The antibody Fv covered the side of a four helix bundle protein from Bacteroidota, mainly its first and last helices and the loops beside them. On this surface, exposed phenylalanines and leucines lay among lysines, arginines and polar residues.

Target sequence: MASIECVEDLQVWQLARDLSFYVKKLTLKGPFLKHFKFSSQITSAAGSTMDNVAEGFERDGNKEFINFLNIAKGSNGEVRSQSYRALDWNYISAEEHEKVLVLTEKLKFKLQGLIRTLKNSGGKGYK

Starting Fv: VH: QVQLVQSGAEVKKPGSSVKVSCKASGGNFRFDFIHWVRQAPGQGLEWMGEILLGAGGADYNQRFKGRVTITADESTSTAYMELSSLRSEDTAVYYCARSNAFGHPGALDIWGQGTLVTVSS VL: DIVMTQTPLSLSVTPGQPASISCRSSQSLSEISPSGQVHWYLQKPGQSPQLLIYEDSNRASGVPDRFSGSGSGTDFTLKISRVEAEDVGVYYCMQAILTPITFGQGTKLEIK

Here is the predicted structure of the unmutated complex.
């Protein structure tokens, strides 16, 4: 079974990696690629989701982990919001947008669950 | 060893409801997601939904829209699946299975023994 | 929904011979996720499914090394290098990249 010694074992990190990967692929197409500032913004938001999960994991204590997980949840919401602009500007198809919605919703669900469980632990930590 | 133990077989009439339990034992389950998967006789596996034992909050397969309710009782480490408005096509073995928040996404590494639900008039 | 299609649906194998099971997804899974995307389960007769392979190629704890998995994109394969009597059952592939989680229809393995 998987060990939780590394950030790579974290389910929410793995899901954030999927989101970052898919978002990057979307930005490499036609007019999306040419809109550098927007493509950089959405890629950065997806990367921040992944990176904040990792930073929270490496810091001591549940309170720090919860704080960074909340930041990651916020960045995930930012990606979701930006994907509507990508759709409205015809940078992505309706099918591609739906995949972003499914990925961001799944990650939000898992992040919320993890945050609530860490809060309910009474400060004992998962480590 | 983590184990999932389900409630016993049930015989139900069409139009009624069934509630199956899944108790986790042998470990710390606060970070475990409990999934519900059913298998009709001679058929394959169908995912119904999942719930986090430690904090609740269920996610559902839209195919079961309005008929399935998944809940959890953290104090007893028990998840429940309730299926309403039963039809003969709902006759199946209902499994619970777990994935862990600190493990690989979607991998169901521990399964319950299954609960046969028979819907007949 | 992502449809997972297994072939063959049934196979009969002489003990000691290899077996190969194919799983094909209706969409490219590697375009969405850079990690392994497909998990494999074995359901022995009268038993619950058990995890065999996770994320394409990693053996679950206690699974013999005669089981191997591979694949990417839409095509994924489970191989058994030498089939033994205890390998009888139904094999399922599964994806959990996009909700809802979906399984292949199953491949029944029998011994000749």
């Amino acid at each position: 079974m998987a060990s939780i010694e590394c950030v790579e074992d974290l389910q929410v990190w793995q899901l954030a990696r999927d989101l970052s990967f898919y978002v990057k692929k979307l930005t490499l197409k036609g007019p999306f690629l040419k809109h550098f500032k927007f493509s950089s913004q959405i890629t950065s938001a997806a990367g921040s989701t992944m990176d904040n999960v990792a930073e929270g994991f490496e810091r001591d204590g549940n309170k720090e982990f919860i704080n960074f997980l909340n930041i990651a949840k916020g960045s995930n919401g930012e990606v979701r919001s930006q994907s509507y602009r990508a759709l409205d500007w015809n940078y992505i198809s309706a099918e591609e947008h739906e995949k972003v919605l499914v990925l961001t919703e799944k990650l939000k669900f898992k992040l919320q669950g993890l945050i609530r469980t860490l809060k309910n632990s009474g400060g004992k930590g998962y480590k | 060893q983590v184990q999932l133990v389900q409630s016993g077989a049930e015989v139900k009439k069409p139009g009624s409801s069934v509630k199956v339990s899944c108790k986790a034992s042998g470990g710390n389950f606060r970070f475990d997601f409990i999934h519900w998967v059913r298998q009709a006789p001679g058929q394959g596996l169908e995912w119904m939904g999942e719930i986090l034992l430690g904090a609740g909050g269920a996610d559902y397969n839209q195919r079961f829209k309005g008929r399935v309710t998944i809940t959890a009782d953290e104090s007893t480490s028990t998840a429940y699946m309730e299926l309403s408005s039963l039809r003969s096509e709902d006759t199946a073995v209902y499994y619970c299975a777990r994935s862990n928040a600190f493990g690989h996404p979607g991998a169901l590494d521990i399964w319950g023994q299954g609960t046969l639900v028979t819907v007949s008039s | 929904d992502i449809v997972m299609t297994q072939t063959p649906l049934s196979l009969s194998v002489t003990p000691g011979q290899p077996a190969s099971i194919s799983c094909r997804s209706s969409q490219s899974l590697s375009e969405i996720s850079p990690s392994g995307q497909v998990h494999w389960y074995l359901q022995k007769p009268g038993q619950s499914p058990q995890l065999l392979i996770y994320e394409d190629s990693n053996r679950a704890s206690g699974v013999p090394d005669r089981f191997s998995g591979s694949g990417s994109g839409t095509d994924f394969t489970l191989k058994i290098s030498r089939v033994e009597a205890e390998d009888v059952g139904v094999y399922y592939c599964m994806q959990a990249i996009l909700t809802p989680i979906t399984f292949g229809q199953g491949t029944k393995l029998e011994i000749k």

All structures and binding effects described here were computed, and none was measured. H: and L: mark the antibody's heavy and light chains, residues without a prefix belong to the target, and numbering is sequential along each chain. Each trial was compared with the parent, meaning the best design up to that point.

Trial 1, H:E50->Q, was predicted to weaken binding greatly. In CDR-H2, the glutamate had rested against F109 and formed a salt bridge with K110. The variant could not be placed reliably on the target. Glutamine is nearly the same size but neutral, so the lost charge pairing was the likely cause.

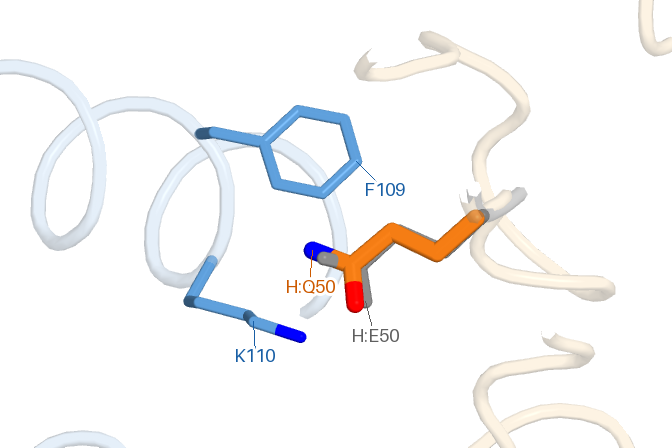
H:E50->Q laid onto the parent's pose near F109 and K110, with the old side chain gray, the new one orange and target residues blue. These views use one predicted model apiece and draw its polar contacts as dashes; only those that persist from model to model count as bonds in the text.

Trial 2, H:R30->T, left the modelled interaction about the same and was not kept. The CDR-H1 arginine had leaned on S121, whereas the shorter threonine met T117, one helical turn away. One peripheral contact apparently substituted for another.

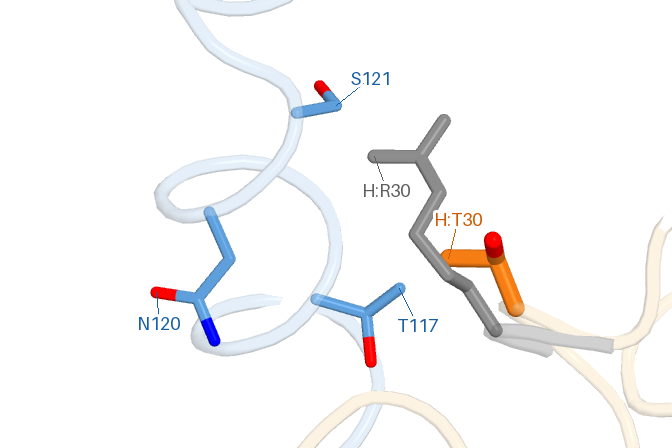
H:R30->T beside T117, N120 and S121.

In trial 3, L:T99->N, the modelled interface improved. Threonine in CDR-L3 had only grazed V102 and K106, but asparagine lay against K106 and hydrogen-bonded to it. An amide oxygen is a good acceptor for a lysine's ammonium group, which plausibly explained the gain. Elsewhere, H:R30 reached T117, H:A55 met G113, and H:N100 gained a backbone hydrogen bond to Q11. This variant became the parent.

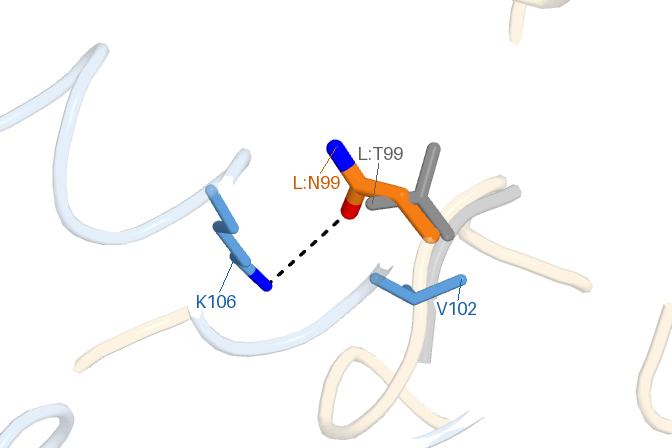
L:T99->N with V102 and K106.

Trial 4, H:F33->M, was expected to give a much weaker binder. Methionine touched F109 and K110, as the CDR-H1 phenylalanine had, but the bond from H:N100 to Q11 and a contact between L:I32 and Y22 disappeared. A flat, rigid ring probably fitted against F109 and the aliphatic stem of K110 in a way that a flexible chain could not.

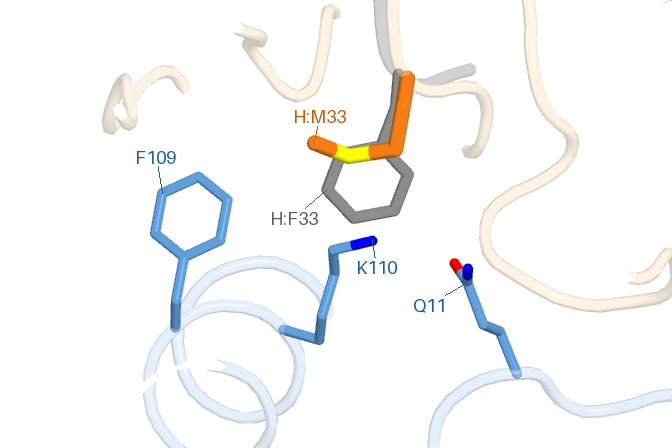
H:F33->M with Q11, F109 and K110.

Trial 5, H:H104->P, was predicted to strengthen binding and was carried forward. Histidine had only brushed Q11, and proline only brushed Q11 and Q14, so the contacts did not explain the result. Because proline restricts the backbone, it may have held CDR-H3 in a suitable shape.

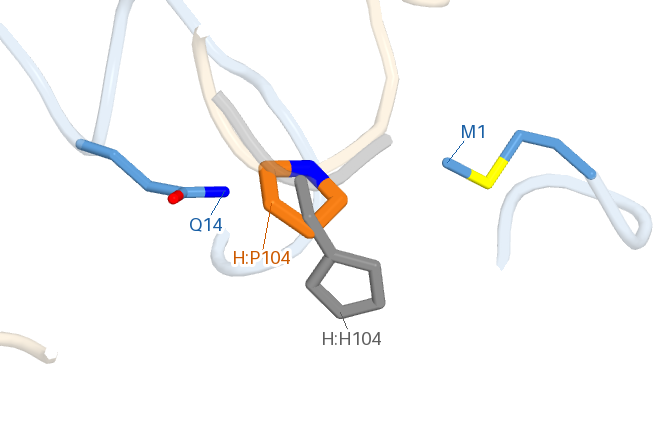
H:H104->P with M1 and Q14.

In trial 6, H:F33->R/H:A55->K/H:P105->D/L:N99->Q, the modelled interface deteriorated sharply, and no dependable pose emerged. In the parent, H:F33 had contacted Q11, F109 and K110, and H:A55 had met G113 and R116. H:P105 had rested on Q11, Q14 and L15, while L:N99 had bonded to K106. New positive charges near K110 and R116 could have been repelled, but no single replacement could be blamed.

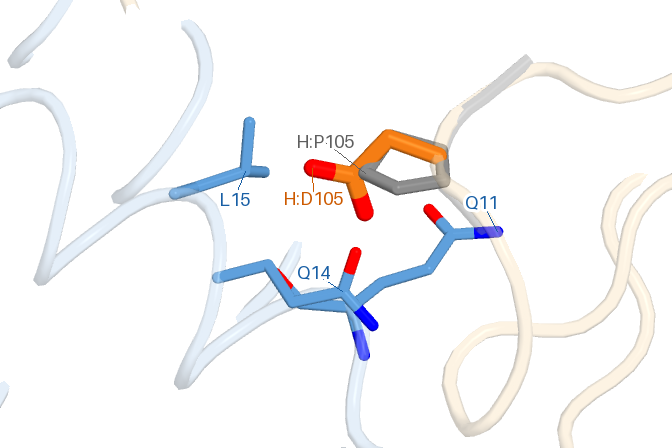
H:P105->D superimposed on the parent's pose, with Q11, Q14 and L15.

With H:G54->F in trial 7, the modelled interaction got weaker. This CDR-H2 position kept its backbone hydrogen bond to N120, but the ring added no packing, and Q11 lost its contact with H:F33 and its hydrogen bond with H:S99. Glycine may have allowed a loop geometry that the bulkier residue strained.

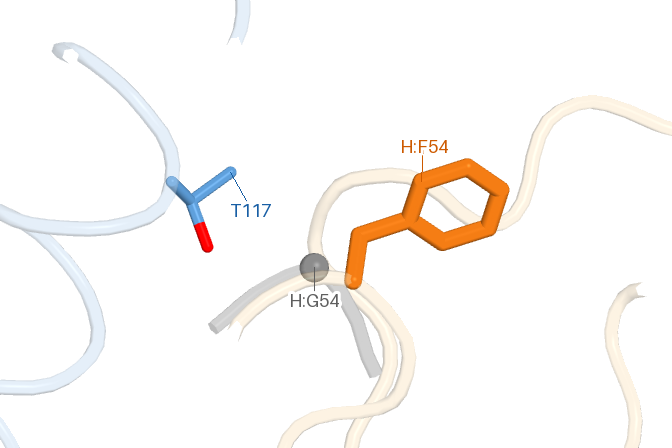
H:G54->F near T117.

Trial 8, H:A55->I/H:D59->G/H:N100->S/H:P104->L, was predicted to weaken binding substantially. Isoleucine retained R116 but lost G113, and glycine gave up most of the aspartate's contact with F109. Serine lacked the backbone bond to Q11, while leucine found no stable partner. Q11 also lost H:F33 and H:S99. The damage may have come from loosening both CDR-H2 and CDR-H3, though the individual effects were not separable.

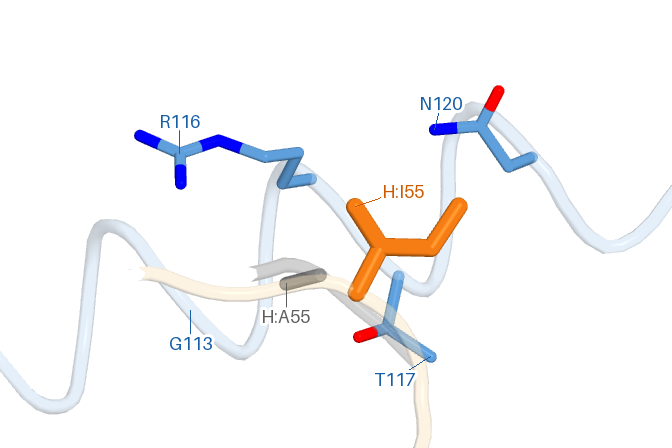
H:A55->I among G113, R116, T117 and N120.

Trial 9, H:F102->I, was expected to produce a far weaker binder. The CDR-H3 phenylalanine had nestled against I4 and L10, whereas isoleucine merely skimmed D9 and Y126. The contacts of H:F33 and H:S99 with Q11 went too. Hydrophobicity alone seemed insufficient here, probably because the shorter, branched side chain could not fill the ring's space.

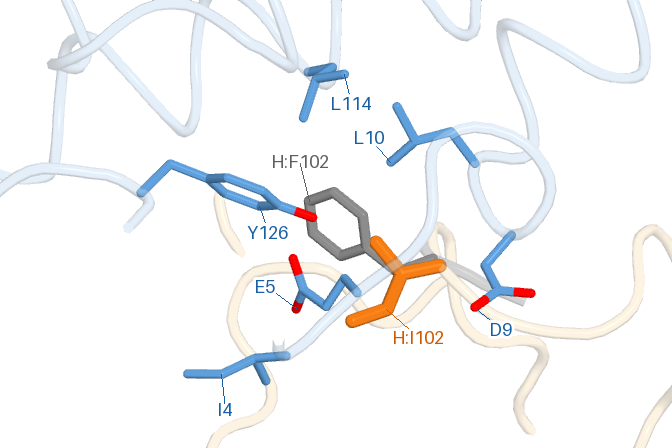
H:F102->I with I4, E5, D9, L10, L114 and Y126.

In trial 10, H:E50->W/L:S30->E/L:S35->N/L:A96->Y, the modelled interaction got much weaker, leaving the pose uncertain. Tryptophan removed the charge that had paired with K110, and tyrosine added bulk where L:A96 had made a backbone hydrogen bond to K106. Both CDR-L1 serines had been marginal contacts. Given trial 1, losing the glutamate may have been enough, although the other replacements could have contributed.

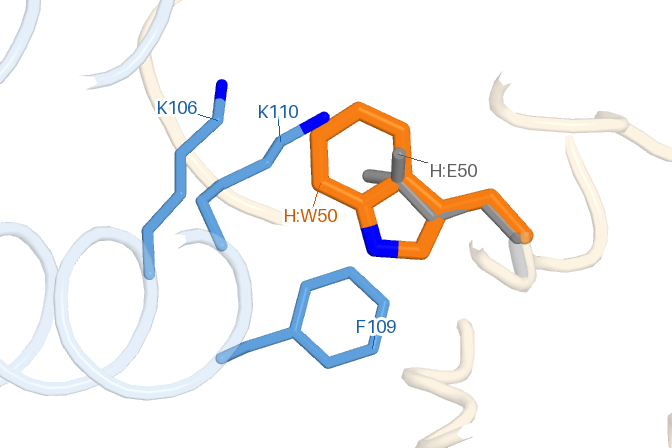
H:E50->W overlaid on the parent's pose, with K106, F109 and K110.

Trial 11, H:R30->K/H:G56->S/L:S30->T/L:I97->V, left predicted binding essentially unchanged, so the parent stayed. Lysine made a backbone hydrogen bond to T117, which the arginine had only grazed in this parent. The other positions remained in faint contact, H:S56 with R116, L:T30 with F21 and L:V97 with L103. Conservative changes at lightly engaged sites appeared to be tolerated as a group.

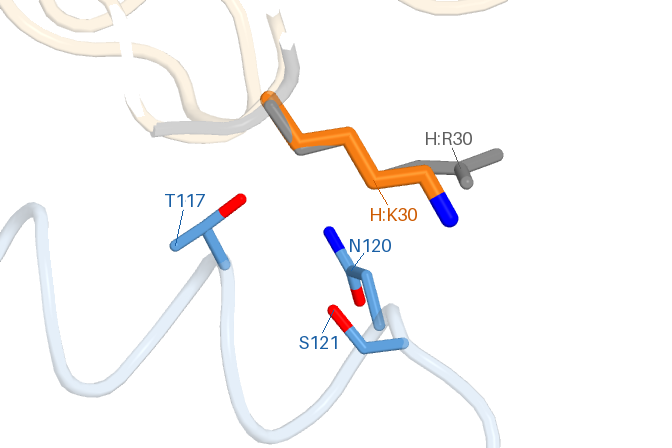
H:R30->K alongside T117, N120 and S121.

Trial 12, H:A55->S/H:G57->D/H:G103->S/H:A107->Y, was predicted to strengthen binding and became the parent. Where glycine had hardly reached the target, H:D57 lay against F109, G113 and R116 and formed a salt bridge with the arginine. H:S55 kept G113 and exchanged its R116 contact for a backbone hydrogen bond to T117. H:S103 preserved the main-chain pairing with D9 and added a backbone bond to Q11. H:Y107, like the alanine, had no lasting contact, and H:P105 lost Q14. An acid facing this basic helix was a plausible source of the gain, but it was never tested alone.

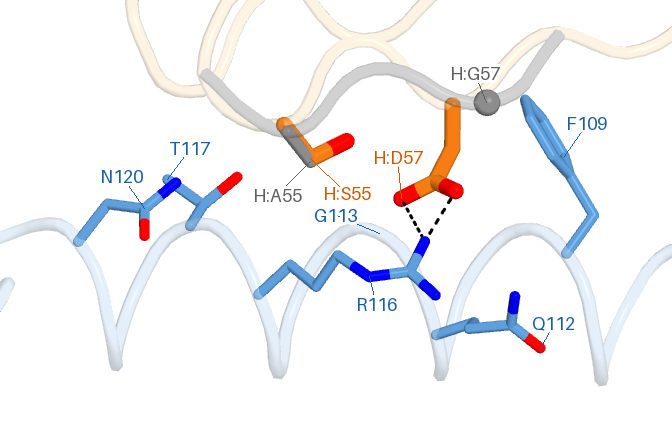
H:A55->S/H:G57->D with F109, Q112, G113, R116, T117 and N120.

In trial 13, L:S35->N, the modelled interaction held roughly level, and the replacement was not retained. Serine had made only glancing contact with R17 and D18, while asparagine hydrogen-bonded to both and to the backbone of Q14. The new bonds may only have repaid the cost of taking those polar groups away from water.

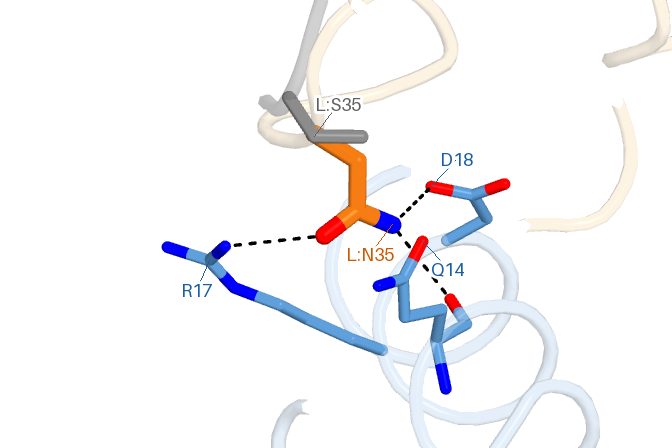
L:S35->N next to Q14, R17 and D18.

With H:R30->L/H:S55->R/H:S99->R/L:S30->R in trial 14, the modelled interface deteriorated severely, and the Fv had no trustworthy placement. The parent had used H:R30, H:S55 and H:S99 for hydrogen bonds to S121, T117 and Q11, respectively, while L:S30 had just brushed F21. Arginines in place of small serines could have caused crowding, or repulsion near R116, but the cause was not isolated.

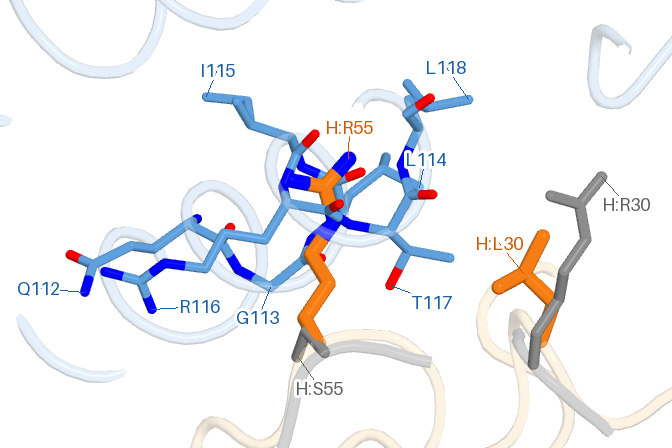
H:R30->L/H:S55->R laid onto the parent's pose, with Q112, G113, L114, I115, R116, T117 and L118.

The best design overall came from trial 12 and carried H:A55->S/H:G57->D/H:G103->S/H:H104->P/H:A107->Y/L:T99->N. It was expected to be a far stronger binder than the starting Fv, and its interface was modelled with confidence.

Final Fv: VH: QVQLVQSGAEVKKPGSSVKVSCKASGGNFRFDFIHWVRQAPGQGLEWMGEILLGSGDADYNQRFKGRVTITADESTSTAYMELSSLRSEDTAVYYCARSNAFSPPGYLDIWGQGTLVTVSS VL: DIVMTQTPLSLSVTPGQPASISCRSSQSLSEISPSGQVHWYLQKPGQSPQLLIYEDSNRASGVPDRFSGSGSGTDFTLKISRVEAEDVGVYYCMQAILNPITFGQGTKLEIK

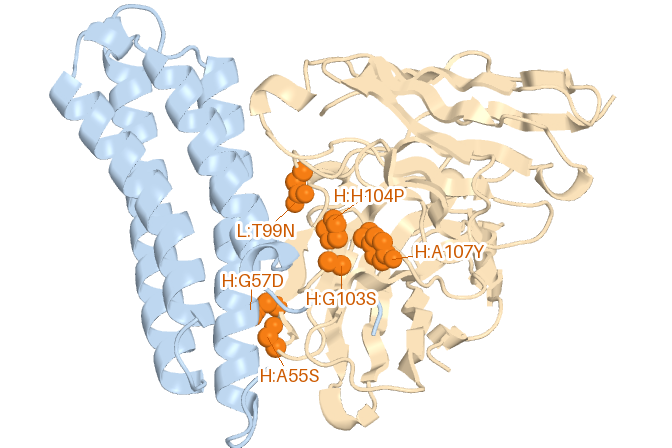
The final complex, with the target pale blue, the binder pale orange and side chains that differ from the start as orange spheres.

Taken together, the predictions favored acidic and hydrogen-bonding partners for the basic residues of the last helix: H:E50 for K110, L:N99 for K106 and, less certainly, H:D57 for R116. They preferred aromatic rings at H:F33, against F109 and K110, and at H:F102, which ended up against L10, F57 and Y126. Glycine suited H:G54, and proline suited H:P104, within a CDR-H3 that held D9 and Q11 largely through backbone bonds. H:F31, L:I32, L:P34 and L:L98 supplied further nonpolar packing but were never varied.

The predictions disfavored neutralizing H:E50, exchanging either tested ring for a nonaromatic side chain, and adding bulk at H:G54. Large or positive residues at the H:S55 position appeared only in combinations predicted to bind much more weakly. Peripheral sites such as H:R30 and L:S35 tolerated polar replacements, but extra hydrogen bonds there brought no clear predicted gain.